The target was a GNAT family acetyltransferase from Bacillota: MNIQQWNTSLLAHESFVAVEGNKIVGFGDIDKTGYLDRLYVHKDAQGKGIATALCEKLENAVATTEIVTHASITAKPFFEKRGYVMLKEQQVFRKGIALTNYIMEKKK

The starting binder was a nanobody of 121 residues: QVQLVESGGGLVQAGGSLRLSCAASGYNFDNSIIGWFRQAPGKEREGVAAMIEVFGLTLYADSVKGRFTISRDKGKNTVYLQMDSLKPEDTATYYCAAREPGNLSPRFAQWGQGTQVTVSS

Numbering runs sequentially along each chain, without an antibody scheme, and residues are the binder's unless assigned to the target. Every structure here was computed, and every verdict on binding came from assessing those models, not from measurement.

The site comprised several target strands and neighbouring loops. From CDR1, Asn31 hydrogen-bonded to the backbone of target Asn22 and Ile24, while Ile33 lay against target Trp6 and Ile24. In CDR2, Ile52, Phe55, Leu57 and Leu59 gathered around target Phe27. CDR3 reached target Gln4, Trp6, Val19 and Asn22. This design was the initial running best.

The first variant, p.Pro101Ala + p.Ala109Gly in CDR3, was predicted to be neutral. Pro101 had rested against target Asn22, and alanine also met target Lys23 and Ile24, but Leu104 lost its backbone hydrogen bond to target Gln4. Position 109 made no lasting contact in either form. The proline ring appeared dispensable.

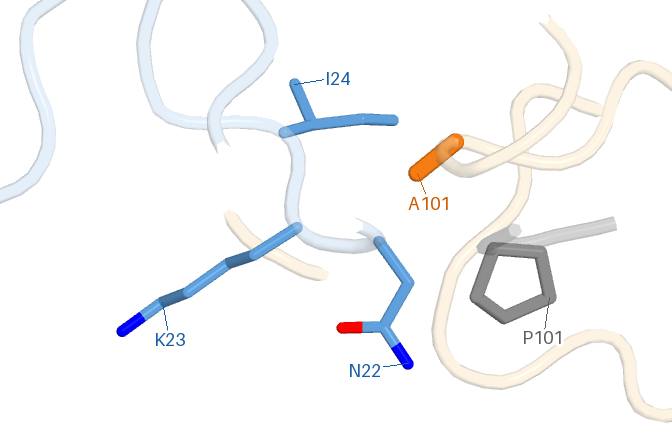
Replacement p.Pro101Ala beside target Asn22, Lys23 and Ile24, with the old side chain gray, the new one orange and target residues blue. Only one of the repeated predictions is pictured each time, with dashes for its possible hydrogen bonds; only those that persist from model to model count as bonds in the text.

With p.Leu57Gln + p.Gly102Ser, predicted binding stayed about the same. Gln57 kept leucine's contacts with target Phe27 and Tyr40, and its amide added hydrogen bonds to target Arg38 and Tyr40. The backbone of Ser102 bonded to target Gln4 as that of Leu104 let go. Extra hydrogen bonds brought no net gain, perhaps because polar groups must shed water to form them.

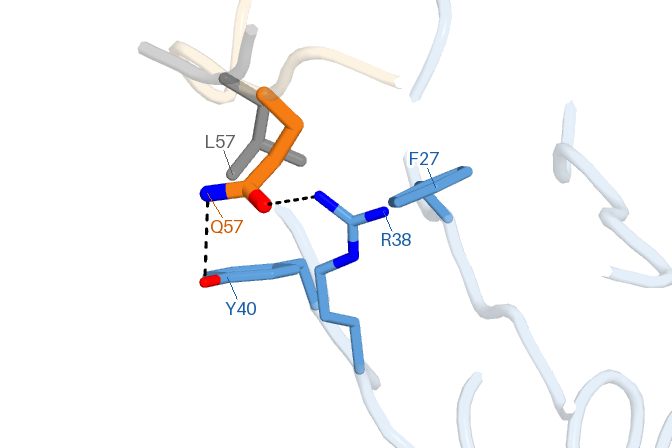
Replacement p.Leu57Gln with target Phe27, Arg38 and Tyr40.

The pair p.Ser32Asn + p.Leu104Val was also predicted to be neutral. Position 32, in CDR1, only grazed target Ile24 before and after. The shorter Val104 leaned on target Gln4, giving up leucine's hydrogen bond there and its contact with target Val19, while the Gly102 backbone bonded to target Asn22.

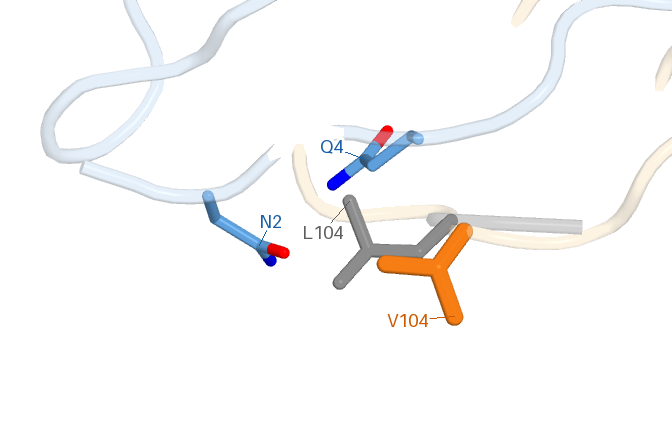
Replacement p.Leu104Val near target Asn2 and Gln4, with the old binder laid onto the new pose.

Under p.Leu57Met + p.Pro101Asp, the modelled interface deteriorated sharply. The binder could not be placed reliably, so the new contacts were unknown. Methionine might have fitted target Phe27 and Tyr40 less well than leucine, or a charge beside target Asn22 might have been costly; the two could not be separated.

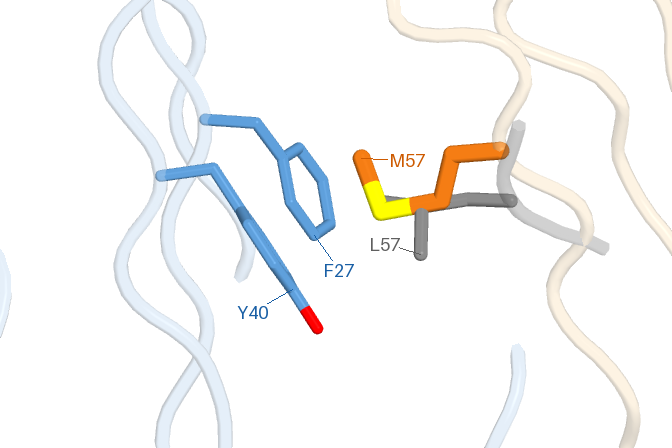
Replacement p.Leu57Met with target Phe27 and Tyr40.

Variant p.Phe55Asn + p.Ser105Asn was predicted to bind far more weakly, and it too lacked a trustworthy pose. Phe55 had spread across target Val25 to Phe27 and Tyr40 to His42, whereas Ser105 in CDR3 had only brushed target Gln4. Trading a broad aromatic ring for a small amide seemed the likelier cause.

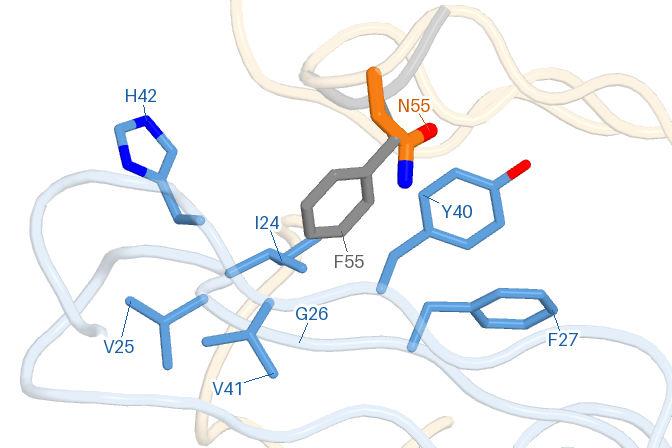
Replacement p.Phe55Asn, laid onto the earlier design's pose, with target Ile24 to Phe27 and Tyr40 to His42.

For p.Leu104Gln + p.Ser105Asn, the modelled interface held level. Gln104 lost leucine's hydrogen bond and its contact with target Val19, merely skimming target Gln4, and Asn105 stayed clear of the target. That Asn105 was tolerated here strengthened the suspicion that losing Phe55 had hurt the previous variant.

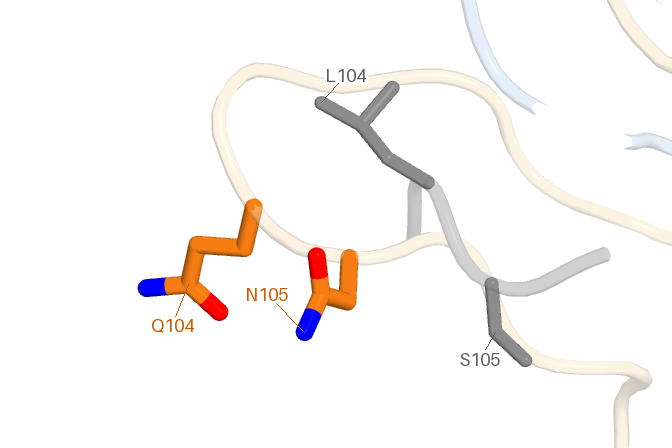
Replacements p.Leu104Gln + p.Ser105Asn, with the old binder laid onto the new pose and no target residue near enough to draw.

The combination p.Ile33Tyr + p.Pro106Asn was predicted to be deleterious, and its placement was uncertain. Ile33 had fitted against target Trp6 and Ile24, where a tyrosine ring may have been too bulky. Pro106 had scarcely reached target Gln5, although removing it could have loosened CDR3.

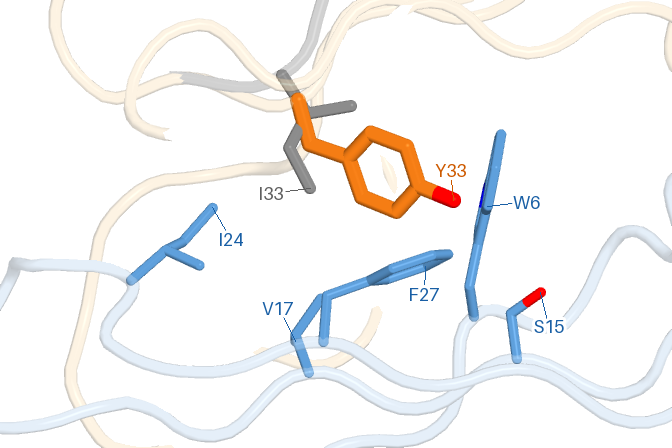
Replacement p.Ile33Tyr among target Trp6, Ser15, Val17, Ile24 and Phe27.

Next, p.Ala50Ile + p.Leu104Gln left predicted binding essentially unchanged. In CDR2, Ile50 extended alanine's contact with target Trp6 to target Leu10 and Leu11. Gln104 again made only glancing contact, and the Asn103 backbone took over the bond to target Gln4. There was apparently room at position 50, but no evident reward for filling it.

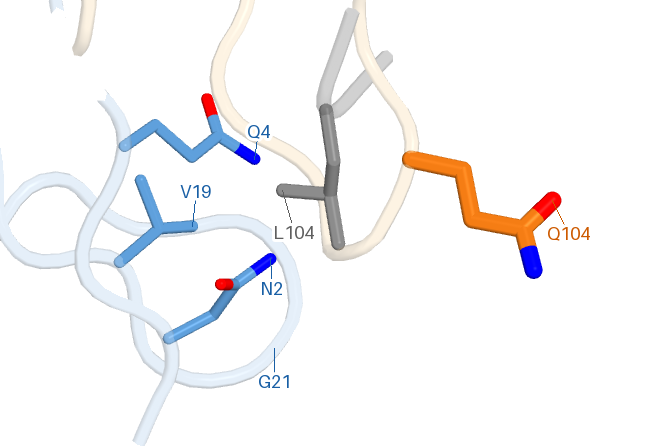
Replacement p.Leu104Gln near target Asn2, Gln4, Val19 and Gly21.

Variant p.Leu59Val + p.Pro101His was predicted to bind more weakly, with no dependable model of the complex. Leu59 had spanned target Leu11, Phe27 and Arg38, which the shorter valine might not reach. Histidine could equally have crowded the spot by target Asn22 that had accepted proline and alanine.

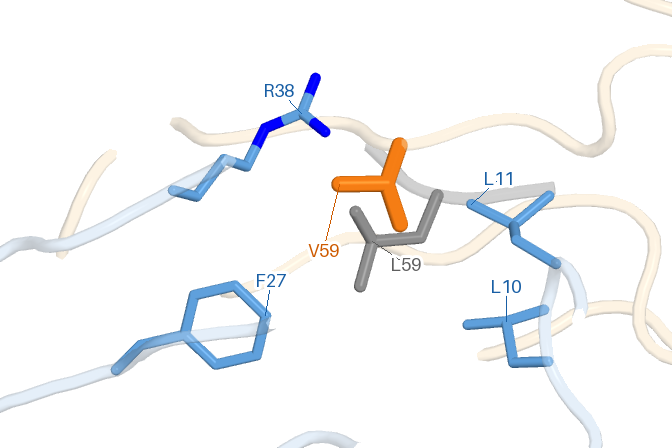
Replacement p.Leu59Val with target Leu10, Leu11, Phe27 and Arg38.

With p.Phe55Trp + p.Gly102Ser, the modelled interface deteriorated. Tryptophan kept all of phenylalanine's partners and added target Ile24, while Ser102 settled against target Asn22. However, Val54 lost target Ile24, and Leu104 lost its bond to target Gln4. The larger ring may have displaced its neighbour instead of adding useful surface.

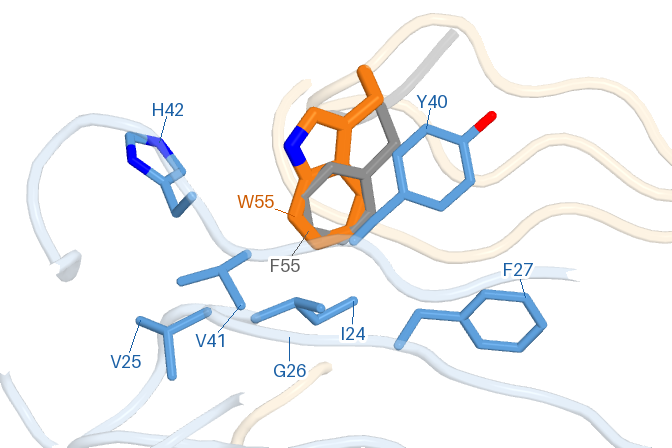
Replacement p.Phe55Trp with target Ile24 to Phe27 and Tyr40 to His42.

Weaker binding was predicted for p.Ile33Met + p.Leu104Tyr. Met33 retained target Trp6 and Ile24 and also reached target Val17. Tyr104 gave up leucine's contacts and only brushed target Gln4. Since glutamine had shed the same contacts harmlessly, the cause may have been tyrosine's bulk or the exchange of a branched isoleucine for a flexible methionine.

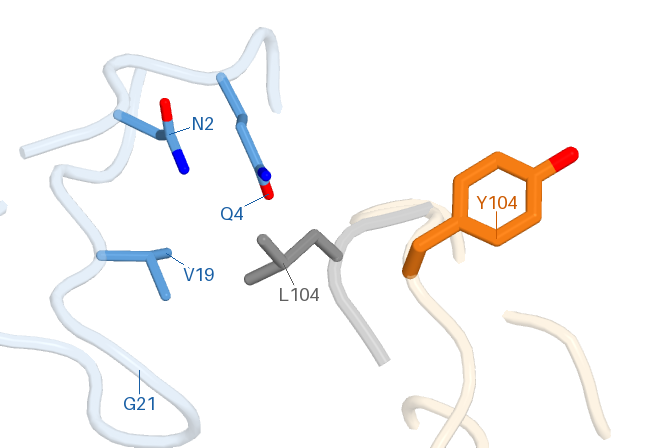
Replacement p.Leu104Tyr near target Asn2, Gln4, Val19 and Gly21.

Variant p.Ala50Tyr + p.Phe108Tyr was predicted to be neutral. Tyr50 kept target Trp6 and added target Leu10, while in CDR3 Tyr108 lost phenylalanine's contact with that tryptophan. Gain and loss may have cancelled, or neither mattered much. The starting design remained the running best.

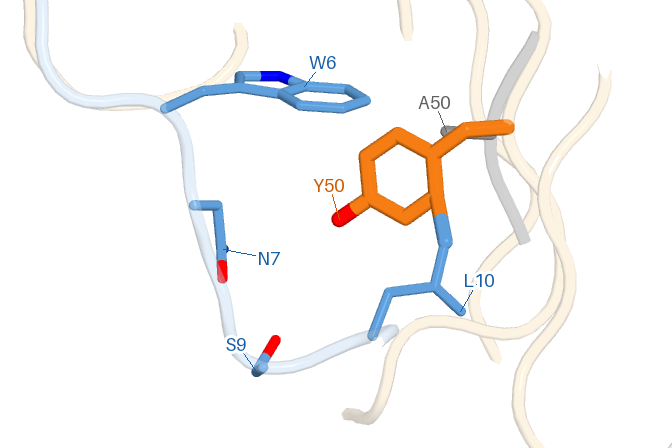
Replacement p.Ala50Tyr with target Trp6, Asn7, Ser9 and Leu10.

With p.Thr58Pro + p.Gly102Ser, the modelled interface improved, and this variant became the running best. In CDR2, Pro58 lightly touched target Arg38, where threonine had made no lasting contact, and Ser102, like glycine, only grazed target Asn22. Such faint contacts did not explain the gain. Proline may have stiffened CDR2, as Ser102 had appeared earlier without a net benefit.

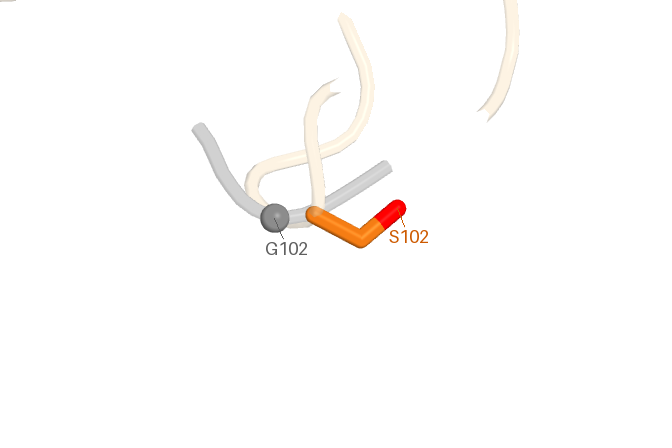
Replacement p.Gly102Ser, with the old binder laid onto the new pose and no target residue near enough to draw.

On that background, p.Leu104Ser + p.Pro106Leu was predicted to bind more tightly and was carried forward. Leu104 had by then only skimmed target Gln4; Ser104 hydrogen-bonded to the backbone of target Gly21 through both its side chain and main chain, and the Asn103 backbone joined in. Pro106 had contacted target Gln5 and bonded to target Asn7, whereas Leu106 lay on target Val17, Val19 and Ile24. Arg99 lost its bond to target Gln4, and Phe108 left target Trp6. CDR3 seemed to have shifted, pairing with a target loop while covering a hydrophobic strand surface.

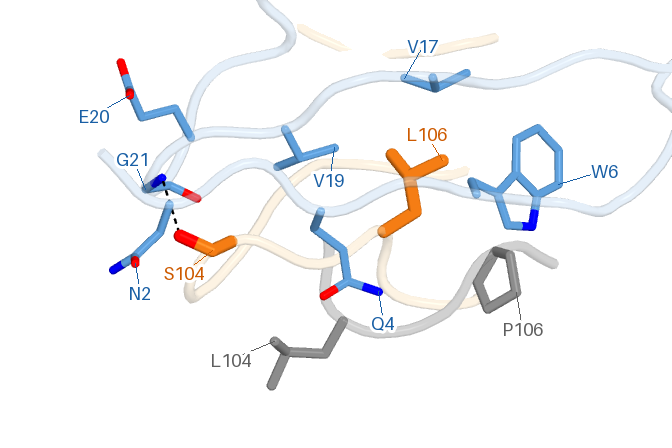
Replacements p.Leu104Ser + p.Pro106Leu near target Gln4, Trp6, Val17, Val19 and Gly21, with the old binder laid onto the new pose.

The reversions p.Ser102Gly + p.Leu106Pro were predicted to be deleterious and were not kept. Position 102 stayed peripheral, but proline abandoned leucine's hydrophobic patch for faint contact with target Gln5 and Asn7, and Asn103 lost its bond to target Gly21. Arg99 and Phe108 regained their former contacts without making up the difference. This pointed to Leu106 as a support for the shifted loop, though it was not changed alone.

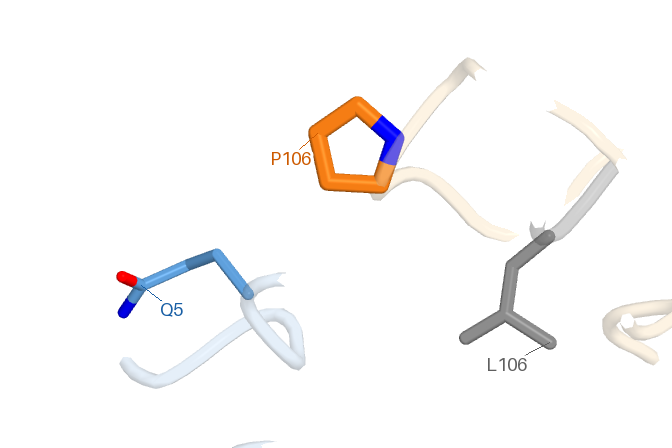
Replacement p.Leu106Pro near target Gln5.

Variant p.Glu100Leu + p.Ser104Asn was predicted to be beneficial and became the running best. Asn104 preserved serine's bonds to target Gly21 and added one from its backbone to target Asn2, while Arg99 drew away from target Trp6. Position 100 in CDR3 made no lasting target contact either way, so any contribution from it was presumably indirect, through loop shape or loss of charge.

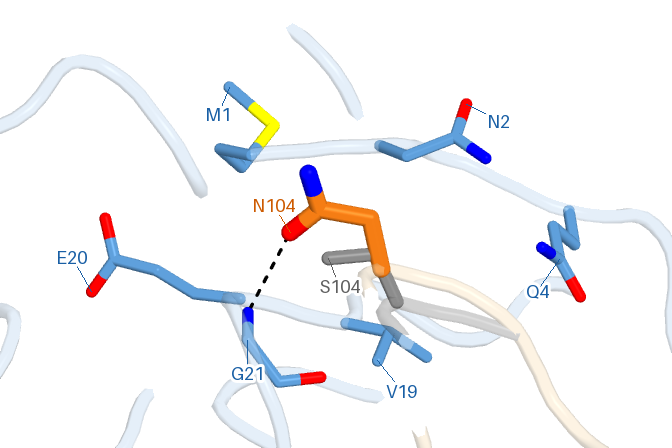
Replacement p.Ser104Asn with target Met1, Asn2, Gln4 and Val19 to Gly21.

For p.Arg99Ala + p.Pro101Ala, the modelled interface neither improved nor deteriorated appreciably, so the running best stood. Arg99 had only brushed target Trp6, and alanine lost even that. Ala101 kept target Asn22 and Lys23 but not Ile24. Leu106 exchanged target Val19 for Trp6, and Ala61 met target Leu10. Neither replaced side chain seemed essential.

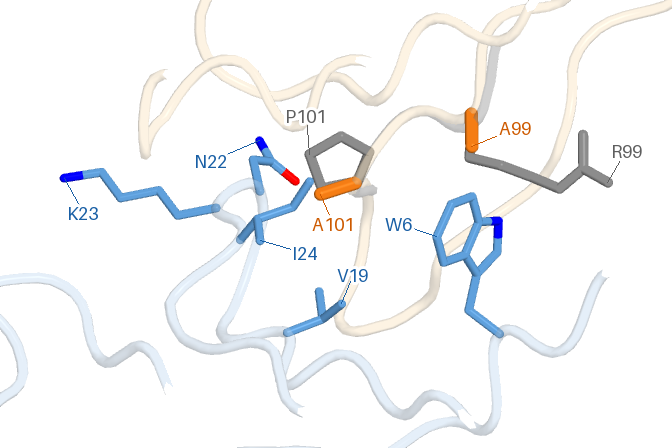
Replacements p.Arg99Ala + p.Pro101Ala near target Trp6, Val19, Asn22, Lys23 and Ile24.

The best design overall carried p.Thr58Pro + p.Glu100Leu + p.Gly102Ser + p.Leu104Asn + p.Pro106Leu. It was predicted to bind far more tightly than the start, with moderate confidence in its modelled interface.

Its sequence was: QVQLVESGGGLVQAGGSLRLSCAASGYNFDNSIIGWFRQAPGKEREGVAAMIEVFGLPLYADSVKGRFTISRDKGKNTVYLQMDSLKPEDTATYYCAARLPSNNSLRFAQWGQGTQVTVSS

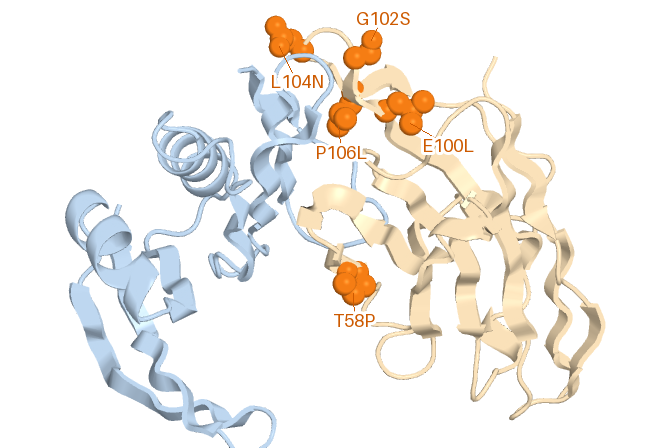
The whole final complex, with the target pale blue, the binder pale orange and side chains that differ from the start as orange spheres.

What, then, did this target want? Because replacements came in pairs, the answer for any one position remained an inference. The predictions favored hydrophobic cover around target Phe27 and Tyr40, with phenylalanine at binder position 55, leucine at 59, and leucine or glutamine at 57. They favored keeping isoleucine at 33 against target Trp6 and Ile24, while Ile52 and the hydrogen-bonding Asn31 persisted untested. In CDR3, they favored leucine at 106 over target Val17, Val19 and Ile24, together with a small polar residue at 104, asparagine or serine, bonding to the backbone of target Gly21. Pro58, Leu100 and Ser102 accompanied gains despite little direct contact.

The variants predicted to bind more weakly suggested what to avoid: a small polar or oversized residue at 55, a longer or bulkier one at 33, a shorter one at 59, methionine at 57, aspartate or histidine at 101, tyrosine at 104, and a return to proline at 106. Added contacts alone, as at position 50, were not enough. The models favored well-fitted hydrophobic side chains on the target's strands and backbone hydrogen bonds along the adjoining loop.